Researcher: The target is a DUF4116 domain-containing protein from Vibrio parahaemolyticus.

Target sequence: MALNNSPAAASCIHEQLKKDISFAKDLISICPSALKYFPDSLIDNDEIVNHAIAQDKQMLQYASERLQKIVQNLI

Starting antibody Fv, numbered sequentially along each chain: VH: QVQLVQSGAEVKKPGSSVKVSCKASGGTFLLAIISWVRQAPGQGLEWMGGIFPLIETANYAQKFQGRVTITADESTSTAYMELSSLRSEDTAVYYCARQNIGGSPKSNKPPSGLQIWGQGTTVTVSS VL: QSALTQPASVSASPGQSITISCTGTSSDVGRLNGVSWYQQHPGKAPKLLIFDVSIRPSGVSHRFSGSKSGNTASLTISGLQAEDEADYYCSSTLDNKRYVFGTGTKVTVL

Predicted structure:
């Protein structure tokens, strides 16, 4: 992951993720486990989480606690 | 944004079965509930059943229990509804519709309501 | 049995307000859990107007509002316009996982 070389670069990528759902989906397409490092707003986002679990259902564990509970209640 | 595209119109004889497909585009299939709703000519909406594709759990209206089977294929993001032992009164437009499971941040329940609808599939049952 | 009753038709002149009732007739339907409302123009798929009793989805006019009291949910259309002429359906959840639709109401703009 290219984020470890600069705190300012990491902050900038988080801001880009908040602005652009398409960019976030592109990162998930390359690496579904990137969801683990996404901002809280995106791990609660239905579209982003759906995209991640479509590639690897284990990524549900990195979704927000709220989304995980909703899934549990539908079982 | 998610779109639901259904298979084309069908003409069937009494006693046969029909299987209608509903393909979801936009990459949001597993964390959703896909319902099937029909509408006979000049009549109201009738909920038939629904499926949660992530765990493939289906629920059916009592009226259709035993005649309807709802399934999902994750690899194609497609839900299916199969209605068996067709009768003339099964002539209707069949819709698939999607319920989001994500909603208000302060709620542990899915939002009510069917947010996105397919275009409908006309099934005609005649001799 | 599990039915939501609506008036068959409602009419009013442009600019007026109308209210469509949706009444549960059994104990489980009468609880009106998760009420939603749909608009359907001829030959078109239904469109969601209201969910969770009173919440408008993005893009739905503020002229549509929903409420409930007792075993009756209501859809109010204020400032009635010609394009509001359509069929309207309520829906409620049954036992947390199943739905039931109301009988439908035809709205006519005079």
């Amino acid at each position: 992951m290219a984020l470890n070389n600069s705190p300012a670069a990491a902050s900038c990528i988080h801001e880009q993720l908040k602005k652009d759902i398409s960019f976030a989906k592109d990162l998930i397409s390359i690496c579904p486990s990137a969801l683990k490092y996404f901002p809280d707003s995106l791990i609660d986002n239905d579209e982003i989480v759906n995209h991640a679990i479509a590639q690897d259902k284990q990524m549900l564990q990195y979704a927000s606690e709220r989304l995980q509970k909703i899934v549990q209640n539908l079982i | 944004q998610v779109q639901l595209v259904q298979s084309g119109a069908e003409v069937k004889k009494p006693g046969s079965s029909v299987k209608v497909s509903c393909k979801a585009s936009g990459g949001t299939f597993l964390l959703a509930i896909i319902s099937w709703v029909r509408q006979a000519p000049g009549q109201g909406l009738e909920w038939m059943g629904g499926i949660f594709p992530l765990i493939e759990t289906a629920n059916y209206a009592q009226k259709f229990q035993g005649r309807v089977t709802i399934t999902a294929d994750e690899s194609t993001s497609t839900a299916y509804m199969e209605l068996s032992s067709l009768r003339s009164e099964d002539t209707a437009v069949y819709y698939c519709a999607r319920q989001n499971i994500g909603g208000s941040p302060k709620s542990n329940k899915p939002p009510s309501g069917l947010q996105i609808w397919g275009q409908g599939t006309t099934v005609t049952v005649s001799s | 049995q599990s039915a939501l009753t609506q008036p068959a038709s409602v009419s009013a002149s442009p600019g007026q307000s109308i209210t469509i009732s949706c009444t549960g007739t059994s104990s489980d339907v009468g609880r009106l859990n998760g009420v939603s409302w749909y608009q359907q123009h001829p030959g078109k798929a239904p469109k969601l107007l209201i969910f969770d009793v009173s919440i408008r989805p993005s893009g739905v006019s503020h002229r549509f509002s929903g409420s409930k009291s007792g075993n009756t949910a209501s859809l109010t259309i204020s400032g009635l316009q010609a394009e509001d002429e359509a069929d309207y359906y309520c829906s409620s959840t049954l036992d947390n996982k199943r739905y039931v639709f109301g009988t439908g109401t035809k709205v006519t703009v005079l």

Modeller: The structures and the effect of every sequence change are computed predictions, not measurements.

Researcher: What does VH L31Y do?

Modeller: Predicted affinity is lower. VH L31, in CDR-H1, lies against target V49, N50 and I53 and makes a backbone hydrogen bond with N50. With tyrosine, the model cannot place the antibody reliably. The larger, more polar ring may not fit where leucine does.

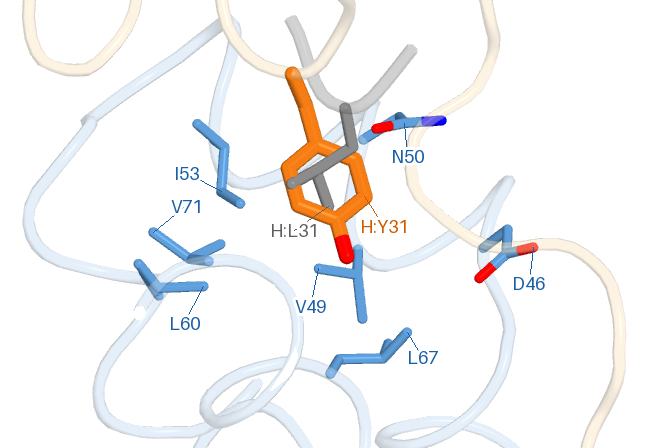
VH L31Y near target V49, N50 and I53, with the old side chain gray, the new one orange and target residues blue. Only one of the repeated predictions is pictured each time, with dashes for its possible hydrogen bonds; only those that persist from model to model count as bonds in the text.

Researcher: And VH L30E, L31T, N108Q and K109F together?

Modeller: That design scores far below the starting one and has no dependable binding geometry. Both CDR-H1 leucines normally touch target I53, while in CDR-H3, VH N108 meets target K69 and VH K109 grazes target I70. Making the leucines polar plausibly removes hydrophobic packing, but no substitution can be singled out.

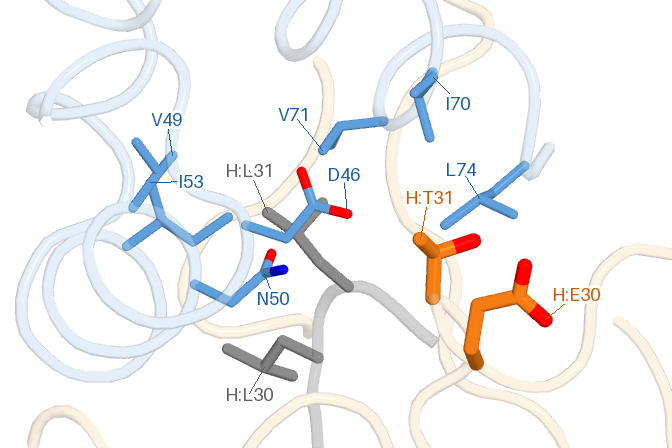
VH L30E and L31T near target V49, N50 and I53.

Researcher: What about VH L30Y with S104Q?

Modeller: The pair is predicted to be neutral, so neither is kept. VH Y30 extends from target I53 to A54 and K57 but loses the backbone hydrogen bond to N50. VH Q104 keeps serine's backbone bond to target R66. CDR-H3 adds hydrogen bonds to target D46 and R66, while contacts with target E47 and K69 disappear. Gains and losses may cancel.

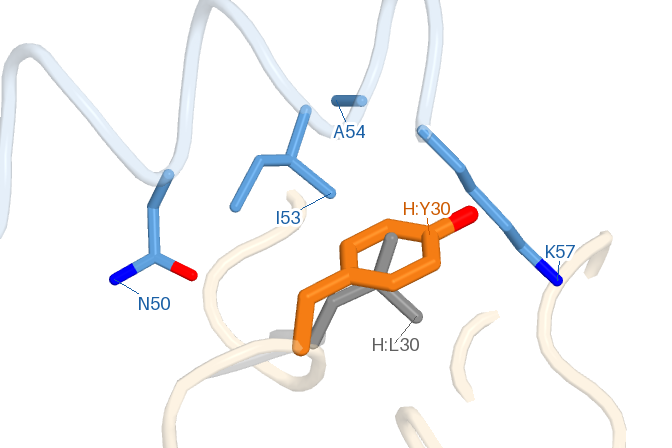
VH L30Y beside target N50, I53, A54 and K57.

Researcher: How does VH N108Y fare?

Modeller: Predicted affinity is higher, and this becomes the working design. Asparagine rests only against target K69. Tyrosine lies against both R66 and K69 and adds a hydrogen bond involving backbone with target N73. Its broad ring probably suits the long aliphatic stems of arginine and lysine. VH T28 and L31 also gain contact with target D46.

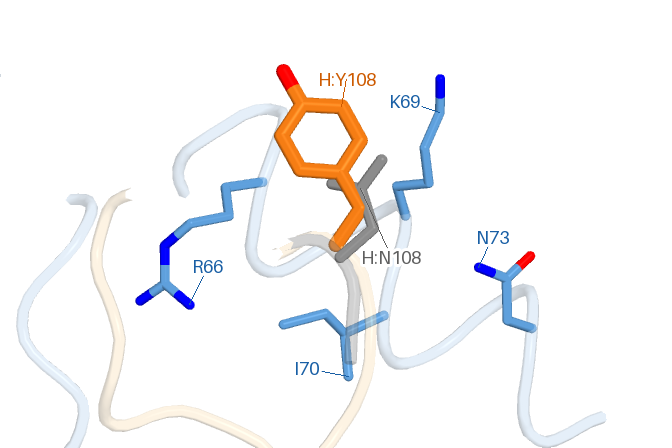
VH N108Y among target R66, K69, I70 and N73.

Researcher: What happens with VH L30R, G102R and S104N plus VL K97D?

Modeller: By the model, this is much less likely to bind, and no reliable complex emerges. In the working design, VH L30 touches target I53 and A54, and VH G102 and S104 skim target R66. VL K97, in CDR-L3, leans on target L74 and hydrogen-bonds to the I75 backbone. Aspartate could not donate that bond, and arginine at VH 102 might repel target R66, though either cause is only an inference.

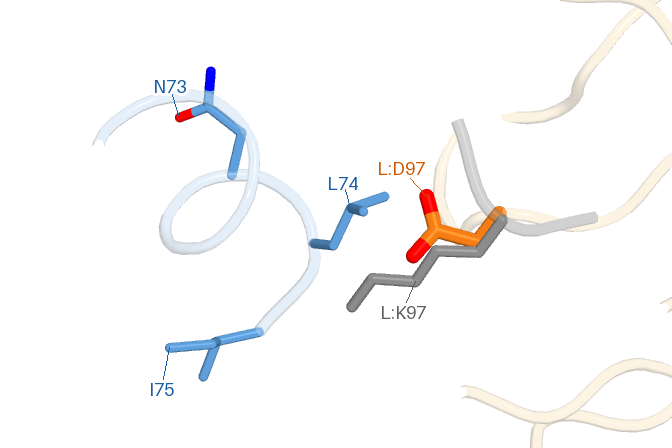
VL K97D, overlaid on the earlier design's pose, near target N73, L74 and I75.

Researcher: And VH I34D, I55Y, G103S and S104Y?

Modeller: The set is predicted to be beneficial, and all four enter the working design. In CDR-H2, VH Y55 covers target V71 as well as the I75 that isoleucine touches, plausibly burying more hydrophobic surface. VH 103 and 104 go from glancing contacts to backbone hydrogen bonds, with target D46 and R66 respectively, and VH G102 also bonds to R66. VH 34 has no consistent target contact before or after. The credit belongs to the group.

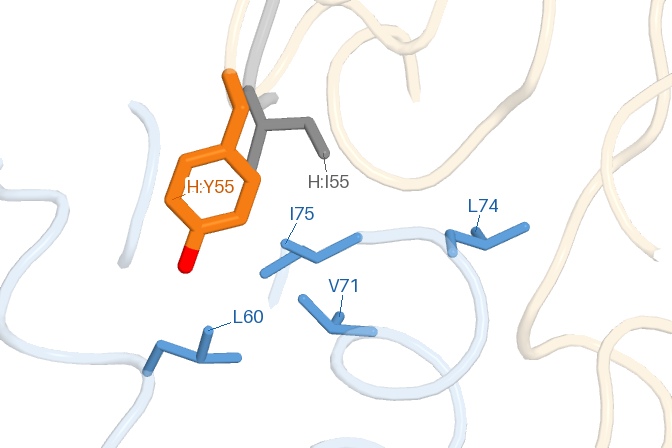
VH I55Y beside target L60, V71, L74 and I75.

Researcher: What does VH K109E do alone?

Modeller: It scores level with the working design and is left out. Lysine only brushes target I70 and N73, and glutamate only I70. VH P105 gains a backbone hydrogen bond to target R66, without evident benefit. The side chain at VH 109 seems too peripheral for charge reversal to matter much.

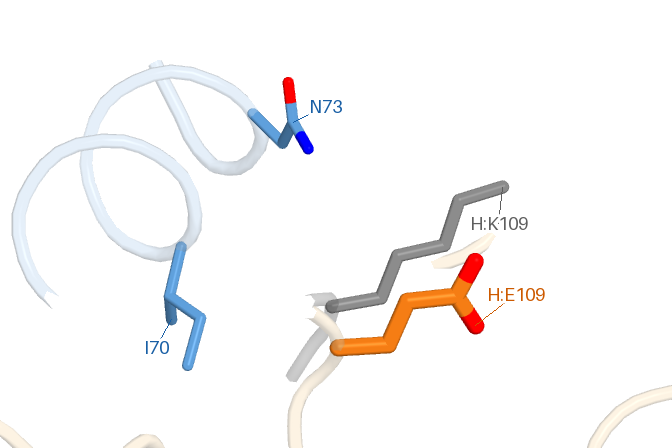
VH K109E near target I70 and N73.

Researcher: And VH K109E paired with VH P105S?

Modeller: Predicted affinity is essentially unchanged, so the working design stands. Serine, like proline, only skims target D44 and R66. VH E109 now hydrogen-bonds to target N73, but an exposed bond competes with water and may add little.

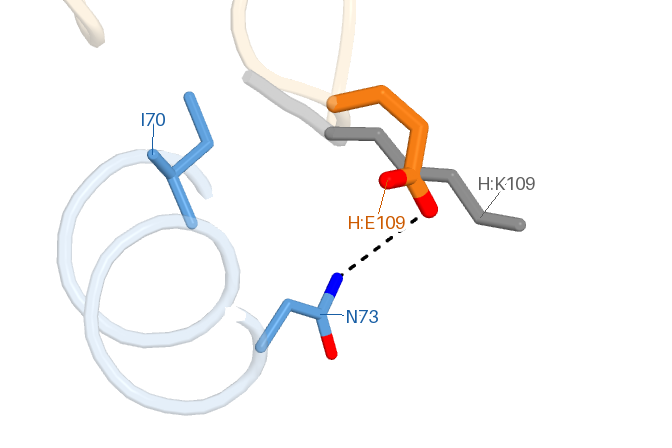
VH K109E, in the design with VH P105S, beside target I70 and N73.

Researcher: What about VH T28V, L30G and Y104F with VL N96R?

Modeller: This is predicted to be severely damaging. VH G30 loses leucine's packing and the backbone bond to target N50, hardly reaching I53. VH V28 trades target D46 and E47 for A54, VH L31 shifts from target D46 and V49 toward L67, and VH L54 leaves target V71. VH F104 retains the backbone bond to target R66, and VL R96 gains one to the target N73 backbone. My inference is that the disturbed CDR-H1 packing outweighs that gain.

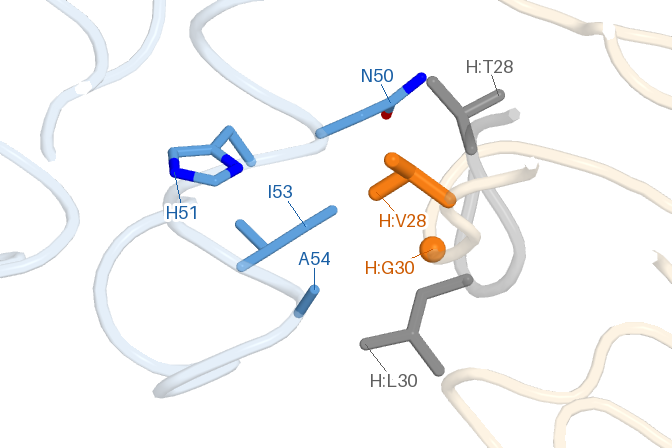
VH T28V and L30G, with the old binder overlaid on the new pose, near target N50, H51, I53 and A54.

Researcher: How do VH T28S, F52P, G102N and Y104R fare?

Modeller: Predicted affinity is far lower, and the model settles on no trustworthy arrangement. Beforehand, VH T28 touches target D46, E47 and N50, VH F52 covers target V71 and L74, and VH G102 and Y104 bond to target R66 through backbone. Proline removes an aromatic ring and could distort CDR-H2, while replacing glycine may restrict CDR-H3, but these effects cannot be separated.

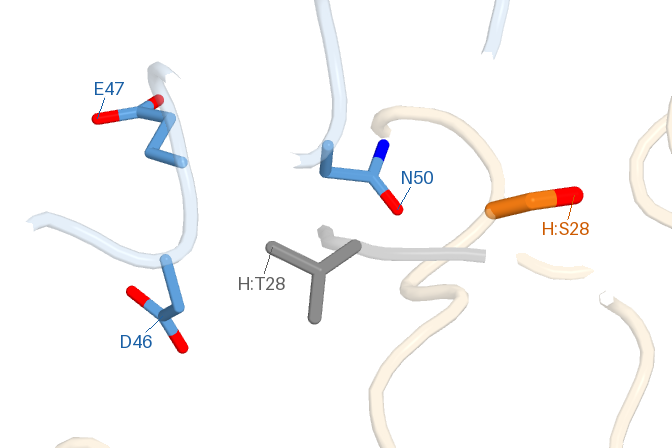
VH T28S, overlaid on the earlier design's pose, near target D46, E47 and N50.

Researcher: And VH D34V, P105S and Y108N with VL Y99W?

Modeller: The combination is predicted to be deleterious. Back as asparagine, VH 108 keeps target K69 but gives up E65, R66 and N73. VH S105 gains a backbone bond to target R66 as VH Y104 loses its own. VH G102 and S103 gain contacts with target D46, and VH L54 loses target V71. VH 34 and VL 99 make no lasting target contact either way. Losing the tyrosine is a likely contributor, given its predicted benefit alone.

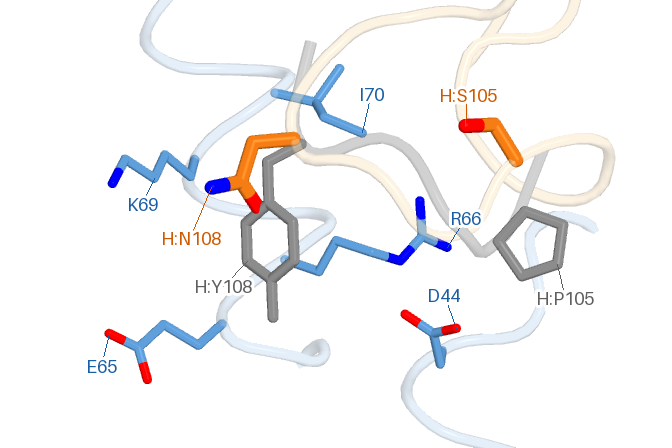
VH Y108N and P105S near target D44, E65, R66, K69 and I70.

Researcher: What about VH K109E with VL P57S?

Modeller: Both are predicted to be tolerated, with no gain, and neither is carried forward. VL 57, in CDR-L2, has no regular target contact as proline or serine, and VH E109 again just grazes target I70.

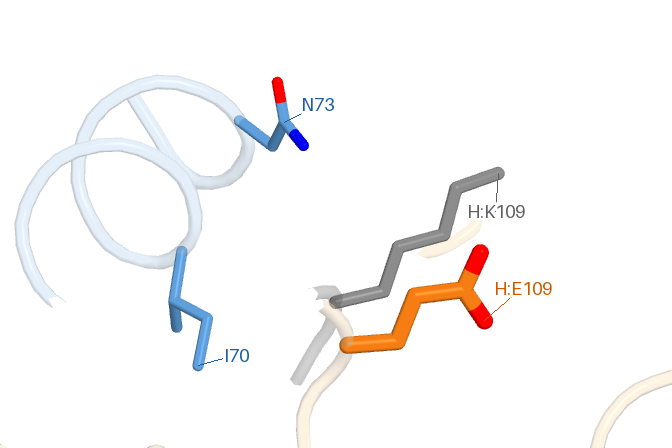
VH K109E, in the design with VL P57S, near target I70 and N73.

Researcher: And VH P53L with VH K109E?

Modeller: This scores above the working design and replaces it. The contacts hardly explain why. VH 53 does not consistently touch the target as either residue, VH 109 still only brushes target I70 and N73, and VH T28 adds target A54. Since K109E alone is predicted to be neutral, P53L or the pairing probably matters, perhaps by changing the shape of CDR-H2.

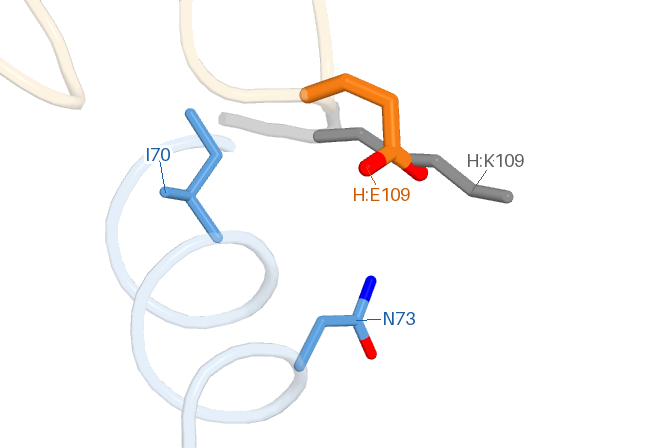
VH K109E, in the design with VH P53L, beside target I70 and N73.

Researcher: What comes of VH F52L, G102P and Y108R plus VL K97W?

Modeller: The model makes this far less likely to bind. VH L52 keeps target L74 but loses V71. VH P102 touches target D46 and L67, but the backbone bonds from VH 102 and 104 to target R66 vanish. VH R108 leaves target R66 and K69, possibly repelled, and VH I101 loses target I70. VL W97 stays on target L74, its hydrogen bond moving from the I75 backbone to that of L74. New CDR-H1 contacts with target N50 and K57 apparently cannot compensate.

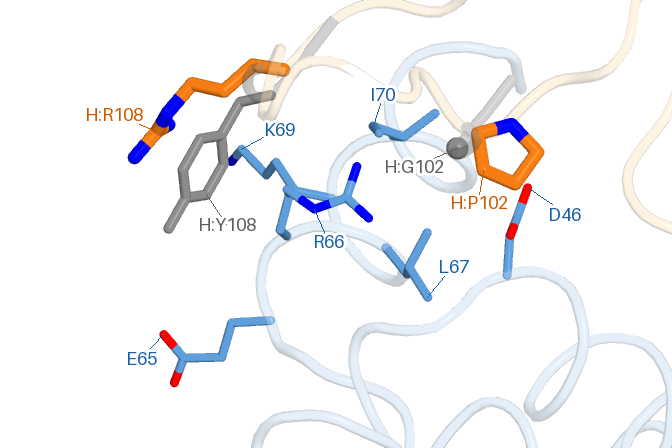
VH Y108R and G102P near target D46, R66, L67, K69 and I70.

Researcher: And VH F52Y with Y108H?

Modeller: Predicted affinity stays about the same, so neither is adopted. VH Y52 preserves the packing against target V71 and L74 and adds a hydrogen bond to the V71 backbone. The smaller VH H108 holds target R66 but loses K69. These may offset each other, or both may matter little.

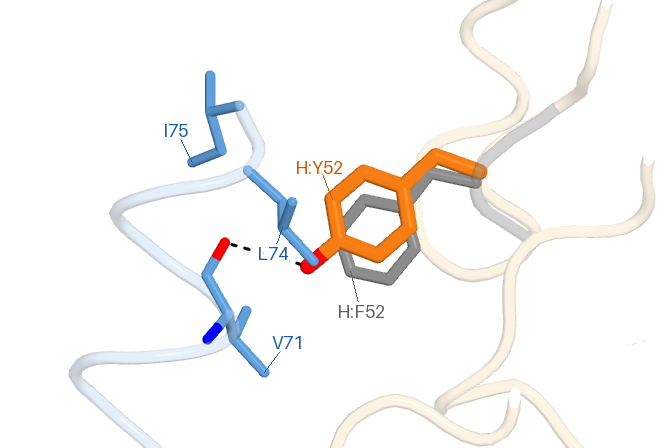
VH F52Y beside target V71, L74 and I75.

Researcher: Which design is best overall?

Modeller: The one carrying VH I34D, P53L, I55Y, G103S, S104Y, N108Y and K109E, with VL unchanged. Its predicted affinity is far higher than at the start, and its interface is modelled with confidence.

Final sequence: VH: QVQLVQSGAEVKKPGSSVKVSCKASGGTFLLAIDSWVRQAPGQGLEWMGGIFLLYETANYAQKFQGRVTITADESTSTAYMELSSLRSEDTAVYYCARQNIGSYPKSYEPPSGLQIWGQGTTVTVSS VL: QSALTQPASVSASPGQSITISCTGTSSDVGRLNGVSWYQQHPGKAPKLLIFDVSIRPSGVSHRFSGSKSGNTASLTISGLQAEDEADYYCSSTLDNKRYVFGTGTKVTVL

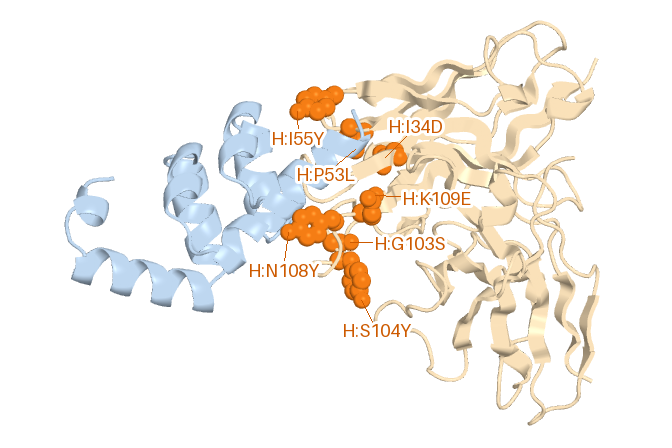
The whole final complex, with the target pale blue, the binder pale orange and side chains that differ from the start as orange spheres.

Researcher: What does this target want from a binder?

Modeller: The predictions favor hydrophobic cover on two mostly helical patches. Target V49, N50 and I53 suit leucine at VH 31 and a sizeable leucine or tyrosine at VH 30. Target I70, V71, L74 and I75 are covered by VH I33, L54, I101 and P110 and by aromatic rings at VH 52 and 55, although tyrosine at 55 is only seen as part of a group.

Around the charged residues, they favor a ring at VH 108 against target R66 and K69, with tyrosine the best supported. They also favor a CDR-H3 whose backbone can hydrogen-bond to target R66 and D46, with glycine kept at VH 102. VH E74 forms a salt bridge with target K57 and VL K97 bonds to the target I75 backbone, though neither is tested alone. VH 109 accepts either charge.

The clearest thing to avoid is tyrosine at VH 31. Glycine or a charge at VH 30, a nonaromatic residue at VH 52, replacements for VH G102 or VL K97, and arginine at VH 108 all occur in designs with much lower predicted affinity, but always alongside other substitutions.